Side-chain substitutions in a nanobody directed at a LytTr domain protein

The target is a LytTr DNA-binding domain-containing protein from Mucilaginibacter.

Target sequence: MKQLLNFGTDFSLGAEPDNKKIRLVIYKKDLELVCRKTTLMEIKRFLDSTEEKLFKGRLQLLKDHDHILIKAKNEVAGITTRQALYNYLASVS

Starting nanobody, numbered sequentially along the chain: EVQLQASGGGLVQPGGSLRLSCAASGITVSDAVMSWYRQAPGKQREVVATIYPNGDQDYQDSVEGRFTISRDMAKNTVYLQMNSLKPEDTAVYFCNAIRVRGGYRSYWGQGTQVTVSS

Backbone model:
Amino acid sequence: MKQLLNFGTDFSLGAEPDNKKIRLVIYKKDLELVCRKTTLMEIKRFLDSTEEKLFKGRLQLLKDHDHILIKAKNEVAGITTRQALYNYLASVS
Amino acid sequence: EVQLQASGGGLVQPGGSLRLSCAASGITVSDAVMSWYRQAPGKQREVVATIYPNGDQDYQDSVEGRFTISRDMAKNTVYLQMNSLKPEDTAVYFCNAIRVRGGYRSYWGQGTQVTVSS
């Protein structure tokens, strides 16, 4: 069973290994809503940088100080902290 | 008109305890992502504890096991219980509320000073 980052809502975040990349997925009530293929390095670089937004598609990451907003299809699906997301991604690699 | 009023700071010795309170109005604490941030002189604000609408909690690694975030729905108030305080916990502590229903909004209270010194 794959470990998910739950937001305390109908949404959750999953990261699935995909060769040298990961498939980042937002679920709503256990159904895949949006996904994005990326690398752990790309996300970690974003978390460590001053950039406020990562990705331009239907799945986006946005910063508000130390919080990370996770958007799916123009809706904030969840909110986590920079450290919690960092720790989650480490646990799935 | 969301207002967040933080209180409970003070001067304590290393190893001591404090409890911070954040009284909220204009927003229901169980409908928002409620957090405590802190800012030491010359540093940026950093989140130390977060409580989500469903009750889940996140902590910065440096405070986990020592700090506890909680809320009282009847008083519409969020608390930060700070135990085993260390000099590096010295900072101004801020209450933050993030509301996402009806559009993303972030609100900040005034800070309360915590000083840990021997």

All structures and binding effects described here are computed predictions, and none has been measured.

The first mutant combines D58S in the nanobody's CDR2 with S106F in CDR3. D58 only grazes target T80, T81 and A84, whereas S106 hydrogen-bonds to target D64. The pair is predicted to compromise affinity severely, and the starting design remains the incumbent. No reliable pose emerges. Phenylalanine cannot replace the serine's hydrogen bond, but this mutant alone cannot apportion the blame.

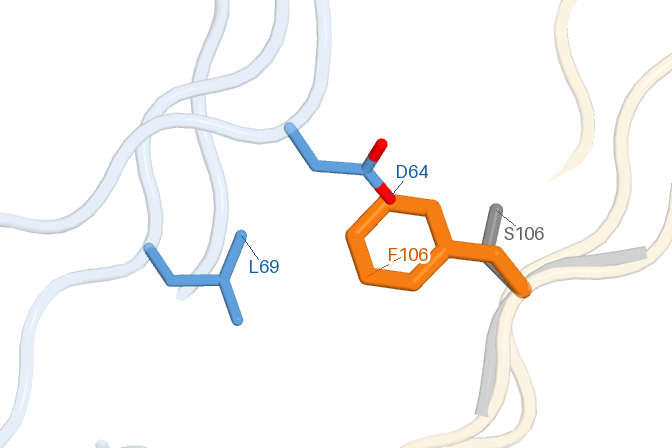
S106F, overlaid on the earlier design's pose near target D64 and L69, with the old side chain gray, the new one orange and target residues blue. Only one of the repeated predictions is pictured each time, with dashes for its possible hydrogen bonds; some don't hold up in repeat predictions, and the text doesn't count them.

The second mutant carries S106F alone, removing the hydroxyl that bonds to target D64. In prediction it looks like a long step backward, and it is discarded. The pose is again uncertain, so this substitution suffices to do the damage, probably by setting a bulky nonpolar ring against a carboxylate.

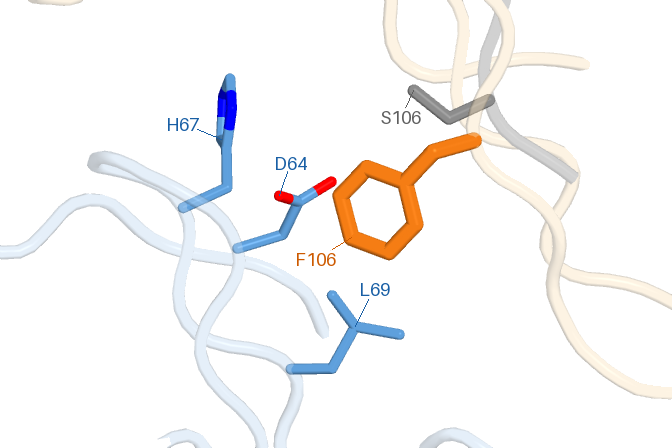
S106F with target D64, H67 and L69.

Next, D58S is paired with Y52Q, also in CDR2. Y52 merely brushes target I79, T80 and T81, and D58 is similarly peripheral. In models of the complex, this variant binds more favorably than the starting design and becomes the incumbent. Q52 packs against target F7 and hydrogen-bonds to the backbone of target I79, while S58 makes no lasting contact. A flexible amide reaching an exposed strand backbone is a plausible source of the gain, although the two substitutions are not separated.

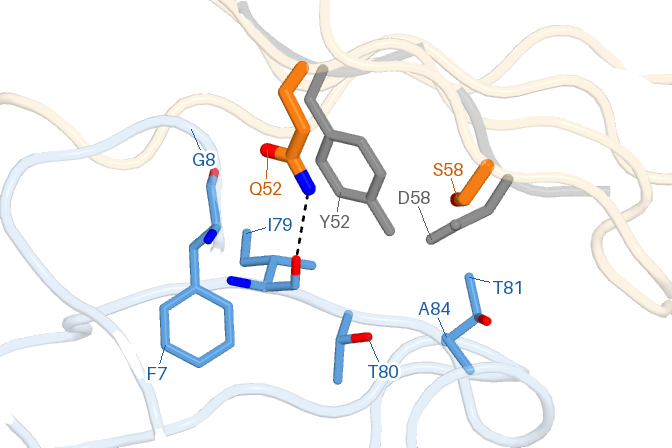
Y52Q and D58S with target F7, G8, I79, T80, T81 and A84.

Q52F then replaces the glutamine that contacts target F7 and the I79 backbone. The substitution is predicted to weaken affinity greatly, and Q52 stays. The complex cannot be placed with confidence. A ring might seem a natural partner for target F7, but it has no donor or acceptor for the backbone, which suggests that the polar contact matters more.

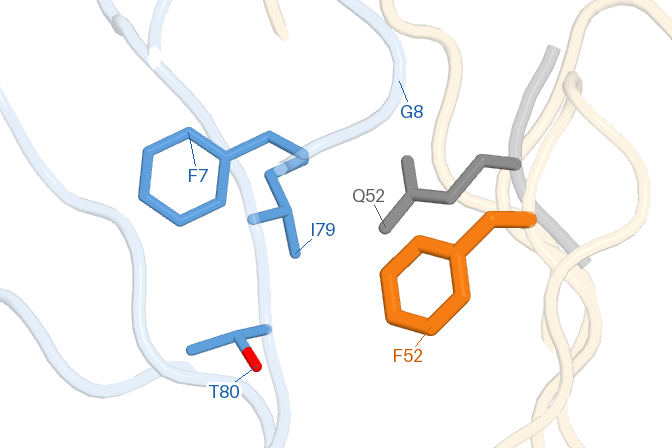
Q52F with target F7, G8, I79 and T80.

Y104F and S106K alter two CDR3 residues that hydrogen-bond to target D64; Y104 also packs against target D64 and L69. By computation, the mutant looks like a major setback and is dropped. It has no dependable pose. Lysine could in principle pair with the aspartate, but both original hydroxyls are gone, and the added charge apparently does not compensate.

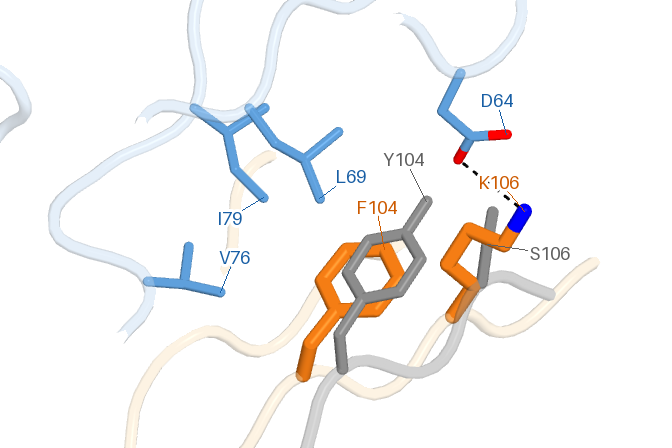
Y104F and S106K with target D64, L69, V76 and I79.

Q52A and S58A shorten two CDR2 side chains. Q52 engages target F7 and the I79 backbone, while S58 has no regular partner. The modelled variant binds far less favorably than the incumbent, which is retained. A52 barely reaches target F7 and G8, and A58 remains out of contact. Loss of the glutamine's reach and hydrogen bond is the likelier cause.

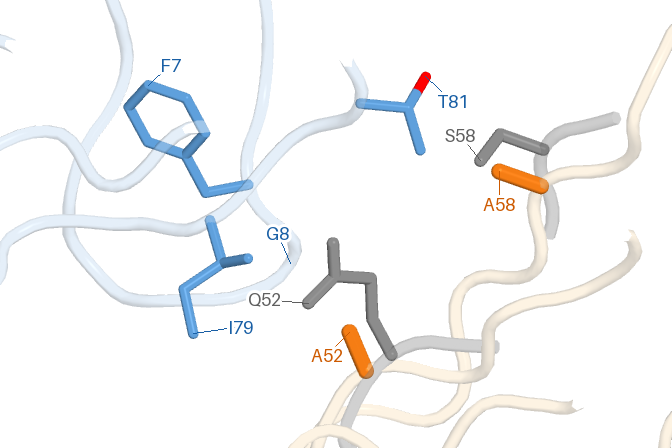
Q52A and S58A with target F7, G8, I79 and T81.

V33L in CDR1 is combined with T50R in CDR2. V33 rests against target I79, and T50 hydrogen-bonds to target H67. The combination sharply reduces predicted affinity and is not kept. No credible pose is found. Both replacements are larger, and arginine in particular may be too long for the space that threonine occupies beside the histidine.

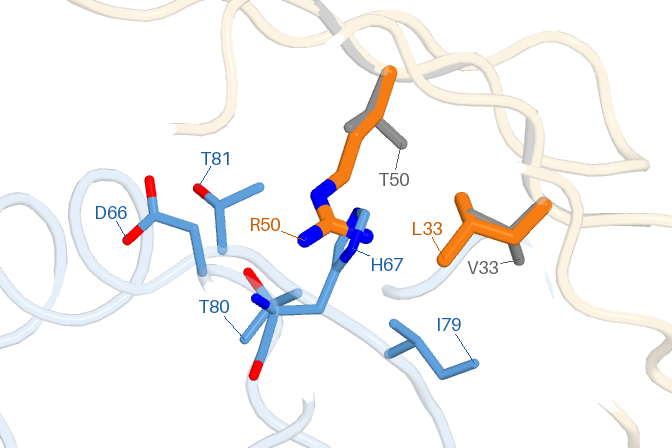
T50R and V33L, overlaid on the earlier design's pose, with target D66, H67, I79, T80 and T81.

S35Y in CDR1 and T50N change two small residues that each hydrogen-bond to target H67. The mutant looks much worse in prediction, so the incumbent stands. Its placement on the target is unresolved. Both new side chains can form hydrogen bonds, so the difficulty may be geometric, with tyrosine crowding a site suited to serine.

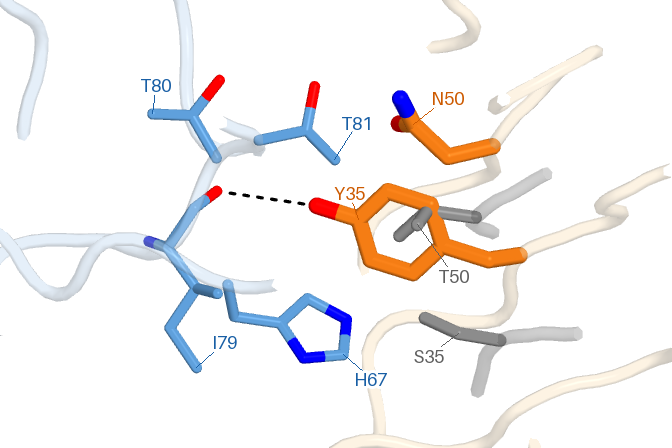
S35Y and T50N with target H67, I79, T80 and T81.

P53I replaces a CDR2 proline that has no persistent contact with the target. In the computed complex this variant binds more favorably than the incumbent and succeeds it, carrying Y52Q and D58S along. I53 has no persistent contact either, so the contacts do not explain the gain. Removing proline's backbone constraint may help the neighboring nanobody residues Q52 and N54 settle, but that is conjecture.

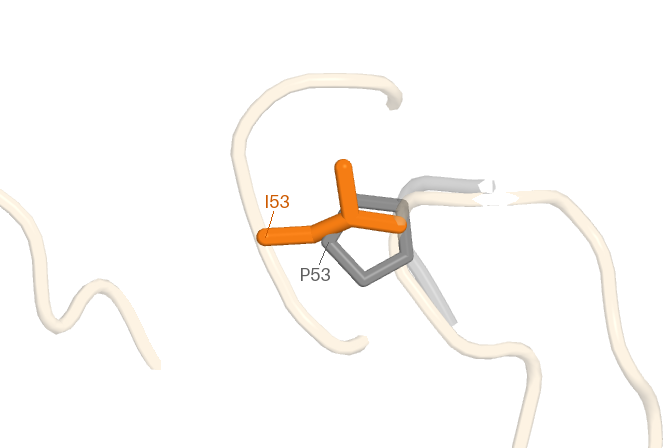
P53I, with no target residue close enough to be drawn.

V100L and S106F are tried together in CDR3, where V100 lies against target V76 and S106 bonds to target D64. They are expected to compromise affinity heavily, and neither is adopted. L100 packs against target I79 instead, and F106 touches target D64 without bonding to it. Nanobody Y104 loses its hold on that aspartate and Y37 its bond to the aspartate's backbone, although R45 gains contact with target H65. The ring probably disrupts the whole network around target D64, obscuring any effect of the leucine.

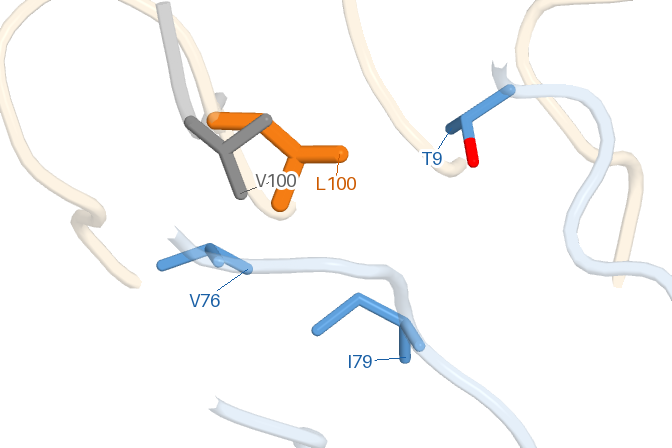
V100L with target T9, V76 and I79.

N54T in CDR2 accompanies Y104Q in CDR3. N54 sits against target G8, while Y104 bonds to target D64 and packs against it and L69. On the predictions this is a large step backward, and the mutant is set aside. No trustworthy pose results. Glutamine keeps hydrogen-bonding capacity but lacks the ring that covers the target's leucine, a possible cause that cannot be separated from N54T.

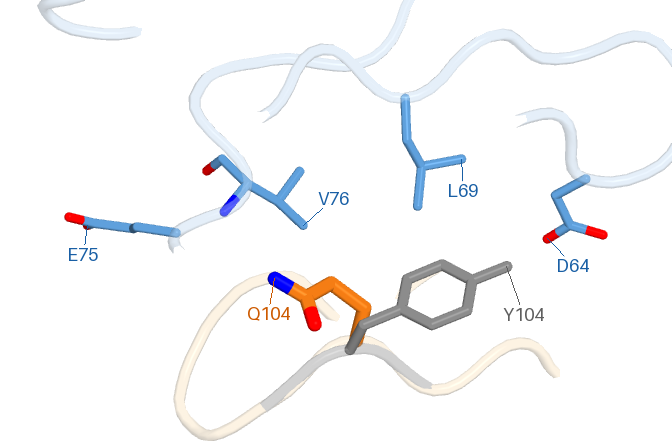
Y104Q, overlaid on the earlier design's pose, with target D64, L69, E75 and V76.

S106F is now made alone in the incumbent with its three CDR2 substitutions, where S106 still bonds to target D64. The variant is modelled to bind much less favorably, and serine is retained. The pose is indeterminate, suggesting that the gains in CDR2 cannot offset a bulky ring beside the aspartate.

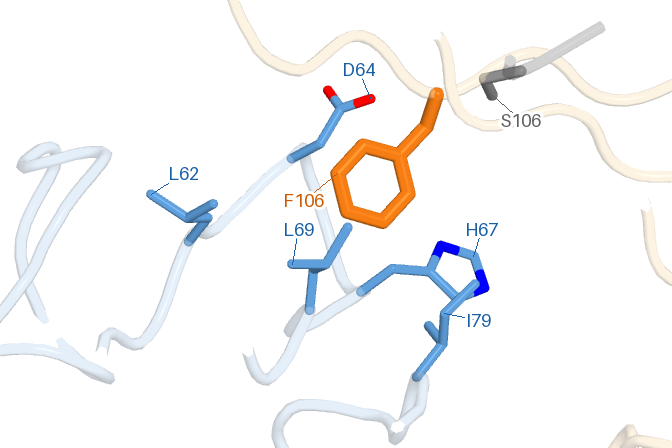
S106F with target L62, D64, H67, L69 and I79.

Another mutant joins Q57T in CDR2 to S106F. Q57 has no stable target contact, and S106 has its bond to target D64. Predicted affinity falls steeply, leaving the incumbent unchanged. No convincing pose is obtained. Because S106F does the same by itself, little can be learned about position 57.

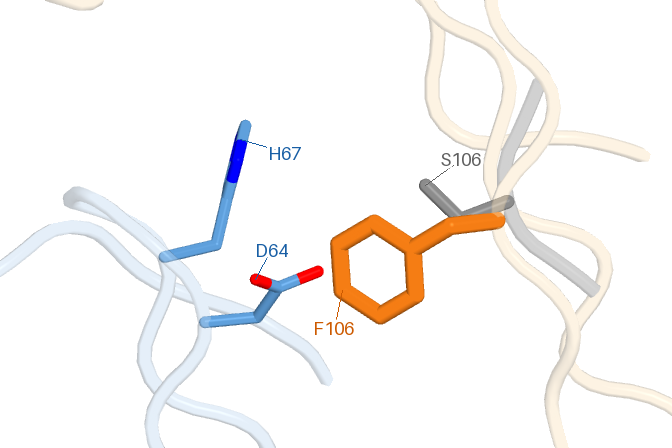
S106F with target D64 and H67.

V33F and S106R enlarge the residues that meet target I79 and D64, respectively. The mutant looks like a substantial loss in the models and is rejected. F33 packs against target H67, I79 and T80, and R106 forms a salt bridge with target D64 and touches H65. However, the pose shifts. Nanobody T50, Q52 and I53 gain contacts, but S35 loses its bond to target H67, and Y37 its bonds to the backbone of target D64 and D66. Attractive local contacts seem to come at the cost of the central hydrogen bonds.

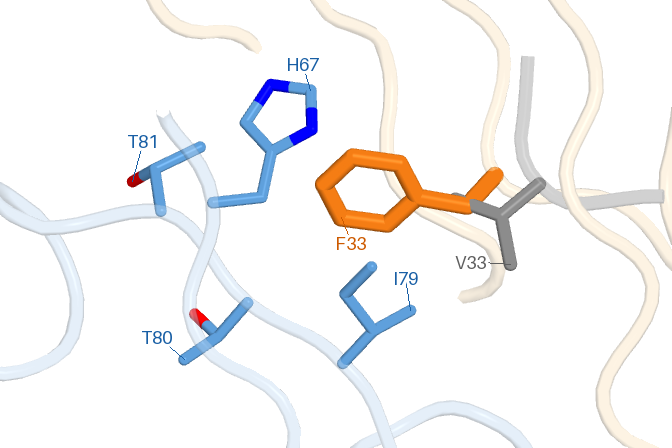
V33F with target H67, I79, T80 and T81.

S35D and Q52N change the serine bonded to target H67 and the glutamine that reaches target F7 and I79. In models of the complex, the variant binds far less favorably than the incumbent and is not pursued. D35 bonds to and packs against the histidine, but N52, one methylene shorter than glutamine, holds no steady contact. The nanobody shifts, and Y37 loses its bonds to the backbone of target D64, D66 and H67. Both a shortened amide and a new charge at the center could contribute.

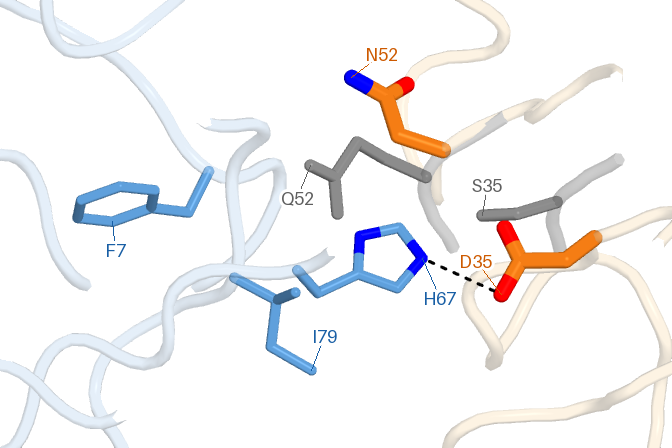
S35D and Q52N with target F7, H67 and I79.

T50N is next combined with Q52M. T50 bonds to target H67, while Q52 contacts target F7 and the I79 backbone. The pair is predicted to compromise affinity markedly and is abandoned. N50 preserves the histidine bond, but M52 only skims target H67, I79 and T81. Nanobody I53 and N54 gain contacts at target G8 and N6, while Y37 loses its bonds to the backbone of target D64 and D66. Methionine roughly matches glutamine in length, so the missing amide may be responsible, though T50N could share the blame.

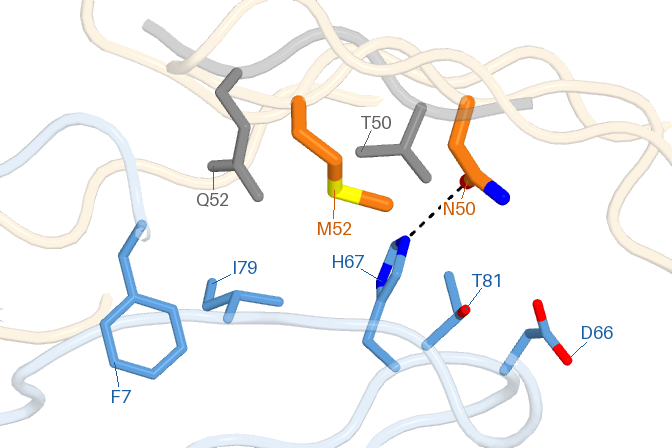
Q52M and T50N with target F7, D66, H67, I79 and T81.

S35D and T50S alter two hydrogen-bond partners of target H67. Computationally the mutant looks like a serious regression, and the incumbent is kept. D35 maintains its bond, whereas S50 scarcely touches the histidine. The pose moves, and despite new peripheral contacts, nanobody Y37 again loses its bonds to the backbone of target D64 and D66. Threonine's methyl may orient its hydroxyl, and aspartate may be poorly suited to such an acidic part of the target.

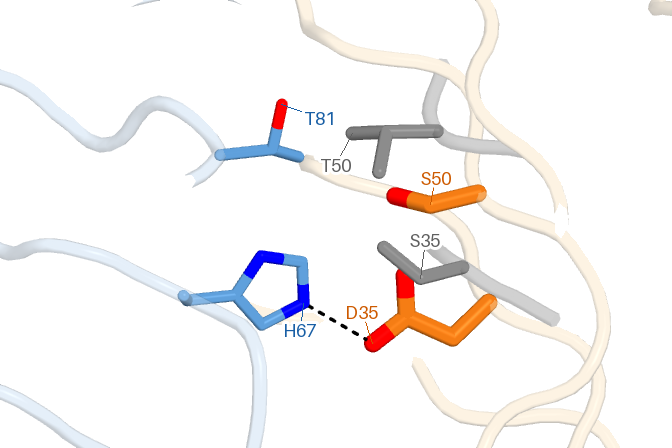
S35D and T50S with target H67 and T81.

I98M and V100F modify the hydrophobic residues of CDR3. I98 packs against target H67 and I79, and V100 against target V76. The modelled variant binds more favorably than the incumbent and takes its place. M98 keeps both contacts, F100 spans target V76 and I79, and nanobody V47 gains contact with target H67. Broader coverage of this nonpolar strand surface probably helps, although neither substitution can be credited alone.

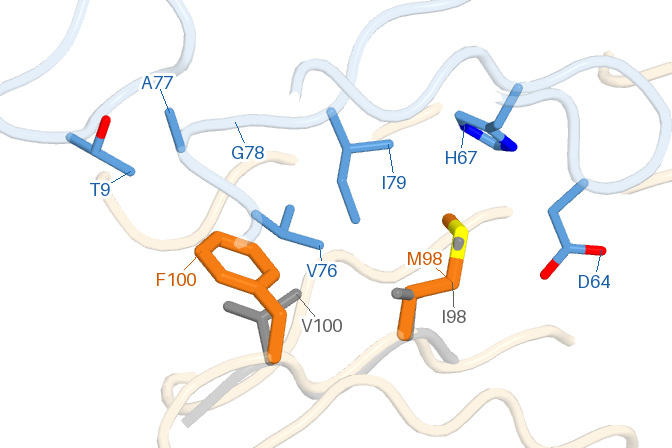
V100F and I98M with target T9, D64, H67, V76, A77, G78 and I79.

S35D is then paired with F100W. S35 bonds to target H67, and F100 covers target V76 and I79. The substitutions are predicted to cut affinity drastically, and neither is carried forward. No reliable pose remains. Tryptophan may be too large for the patch, but S35D also appears in two other strongly disfavored mutants, so the cause is unsettled.

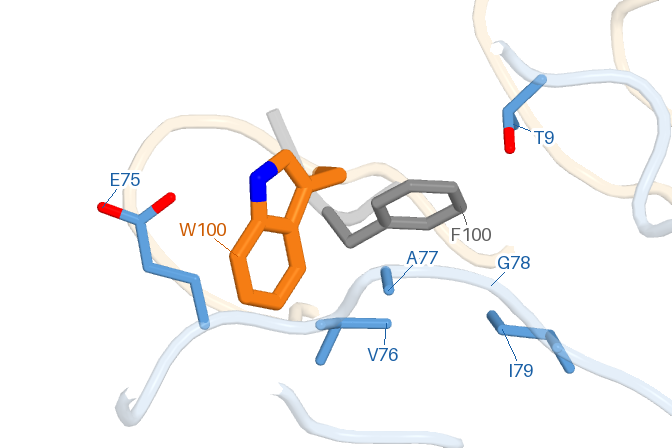
F100W, overlaid on the earlier design's pose, with target T9, E75, V76, A77, G78 and I79.

The best design overall carries Y52Q, P53I, D58S, I98M and V100F. It is predicted to bind far more favorably than the starting nanobody, with a confidently modelled interface.

Final sequence: EVQLQASGGGLVQPGGSLRLSCAASGITVSDAVMSWYRQAPGKQREVVATIQINGDQSYQDSVEGRFTISRDMAKNTVYLQMNSLKPEDTAVYFCNAMRFRGGYRSYWGQGTQVTVSS

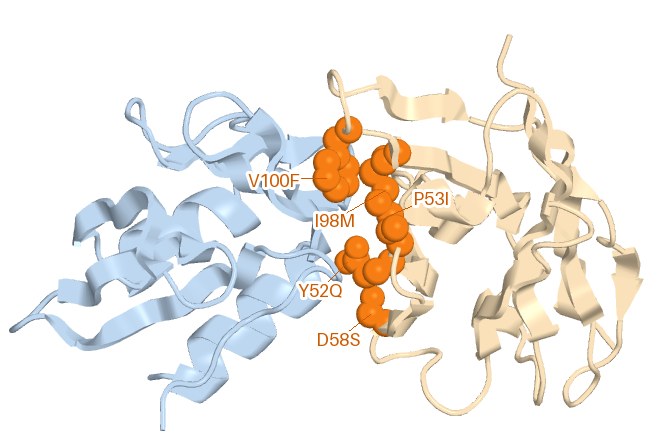
The final complex, with the target pale blue, the nanobody pale orange and side chains that differ from the start as orange spheres.

The predictions favor a binder that preserves the polar network around target D64 to H67. Nanobody S35 and T50 offer small hydroxyl side chains to target H67, and framework Y37 bonds to that histidine and to the backbone of target D64, D66 and H67. Y104 supplies a hydroxyl for target D64 and a ring for L69 and V76. Framework V47, D61 and W108 add contacts with target D66, Q83 and H65, respectively. Serine remains the preferred residue at nanobody position 106, although its bond to target D64 is not evident in the final model.

Around this center, the models favor glutamine at nanobody position 52, long and polar enough to reach the target I79 backbone, with isoleucine beside it and N54 against target G8. They also favor hydrophobic methionine and phenylalanine at positions 98 and 100, over target V76 and I79. They disfavor phenylalanine at 52 or 106 and, less conclusively because these changes come only in pairs, shorter or nonpolar residues at 52, long cations at 106, aspartate at 35 and added bulk at 33, 35 or 50. New contacts, even a salt bridge, bring no predicted benefit in the mutants that lose the backbone hydrogen bonds of nanobody Y37.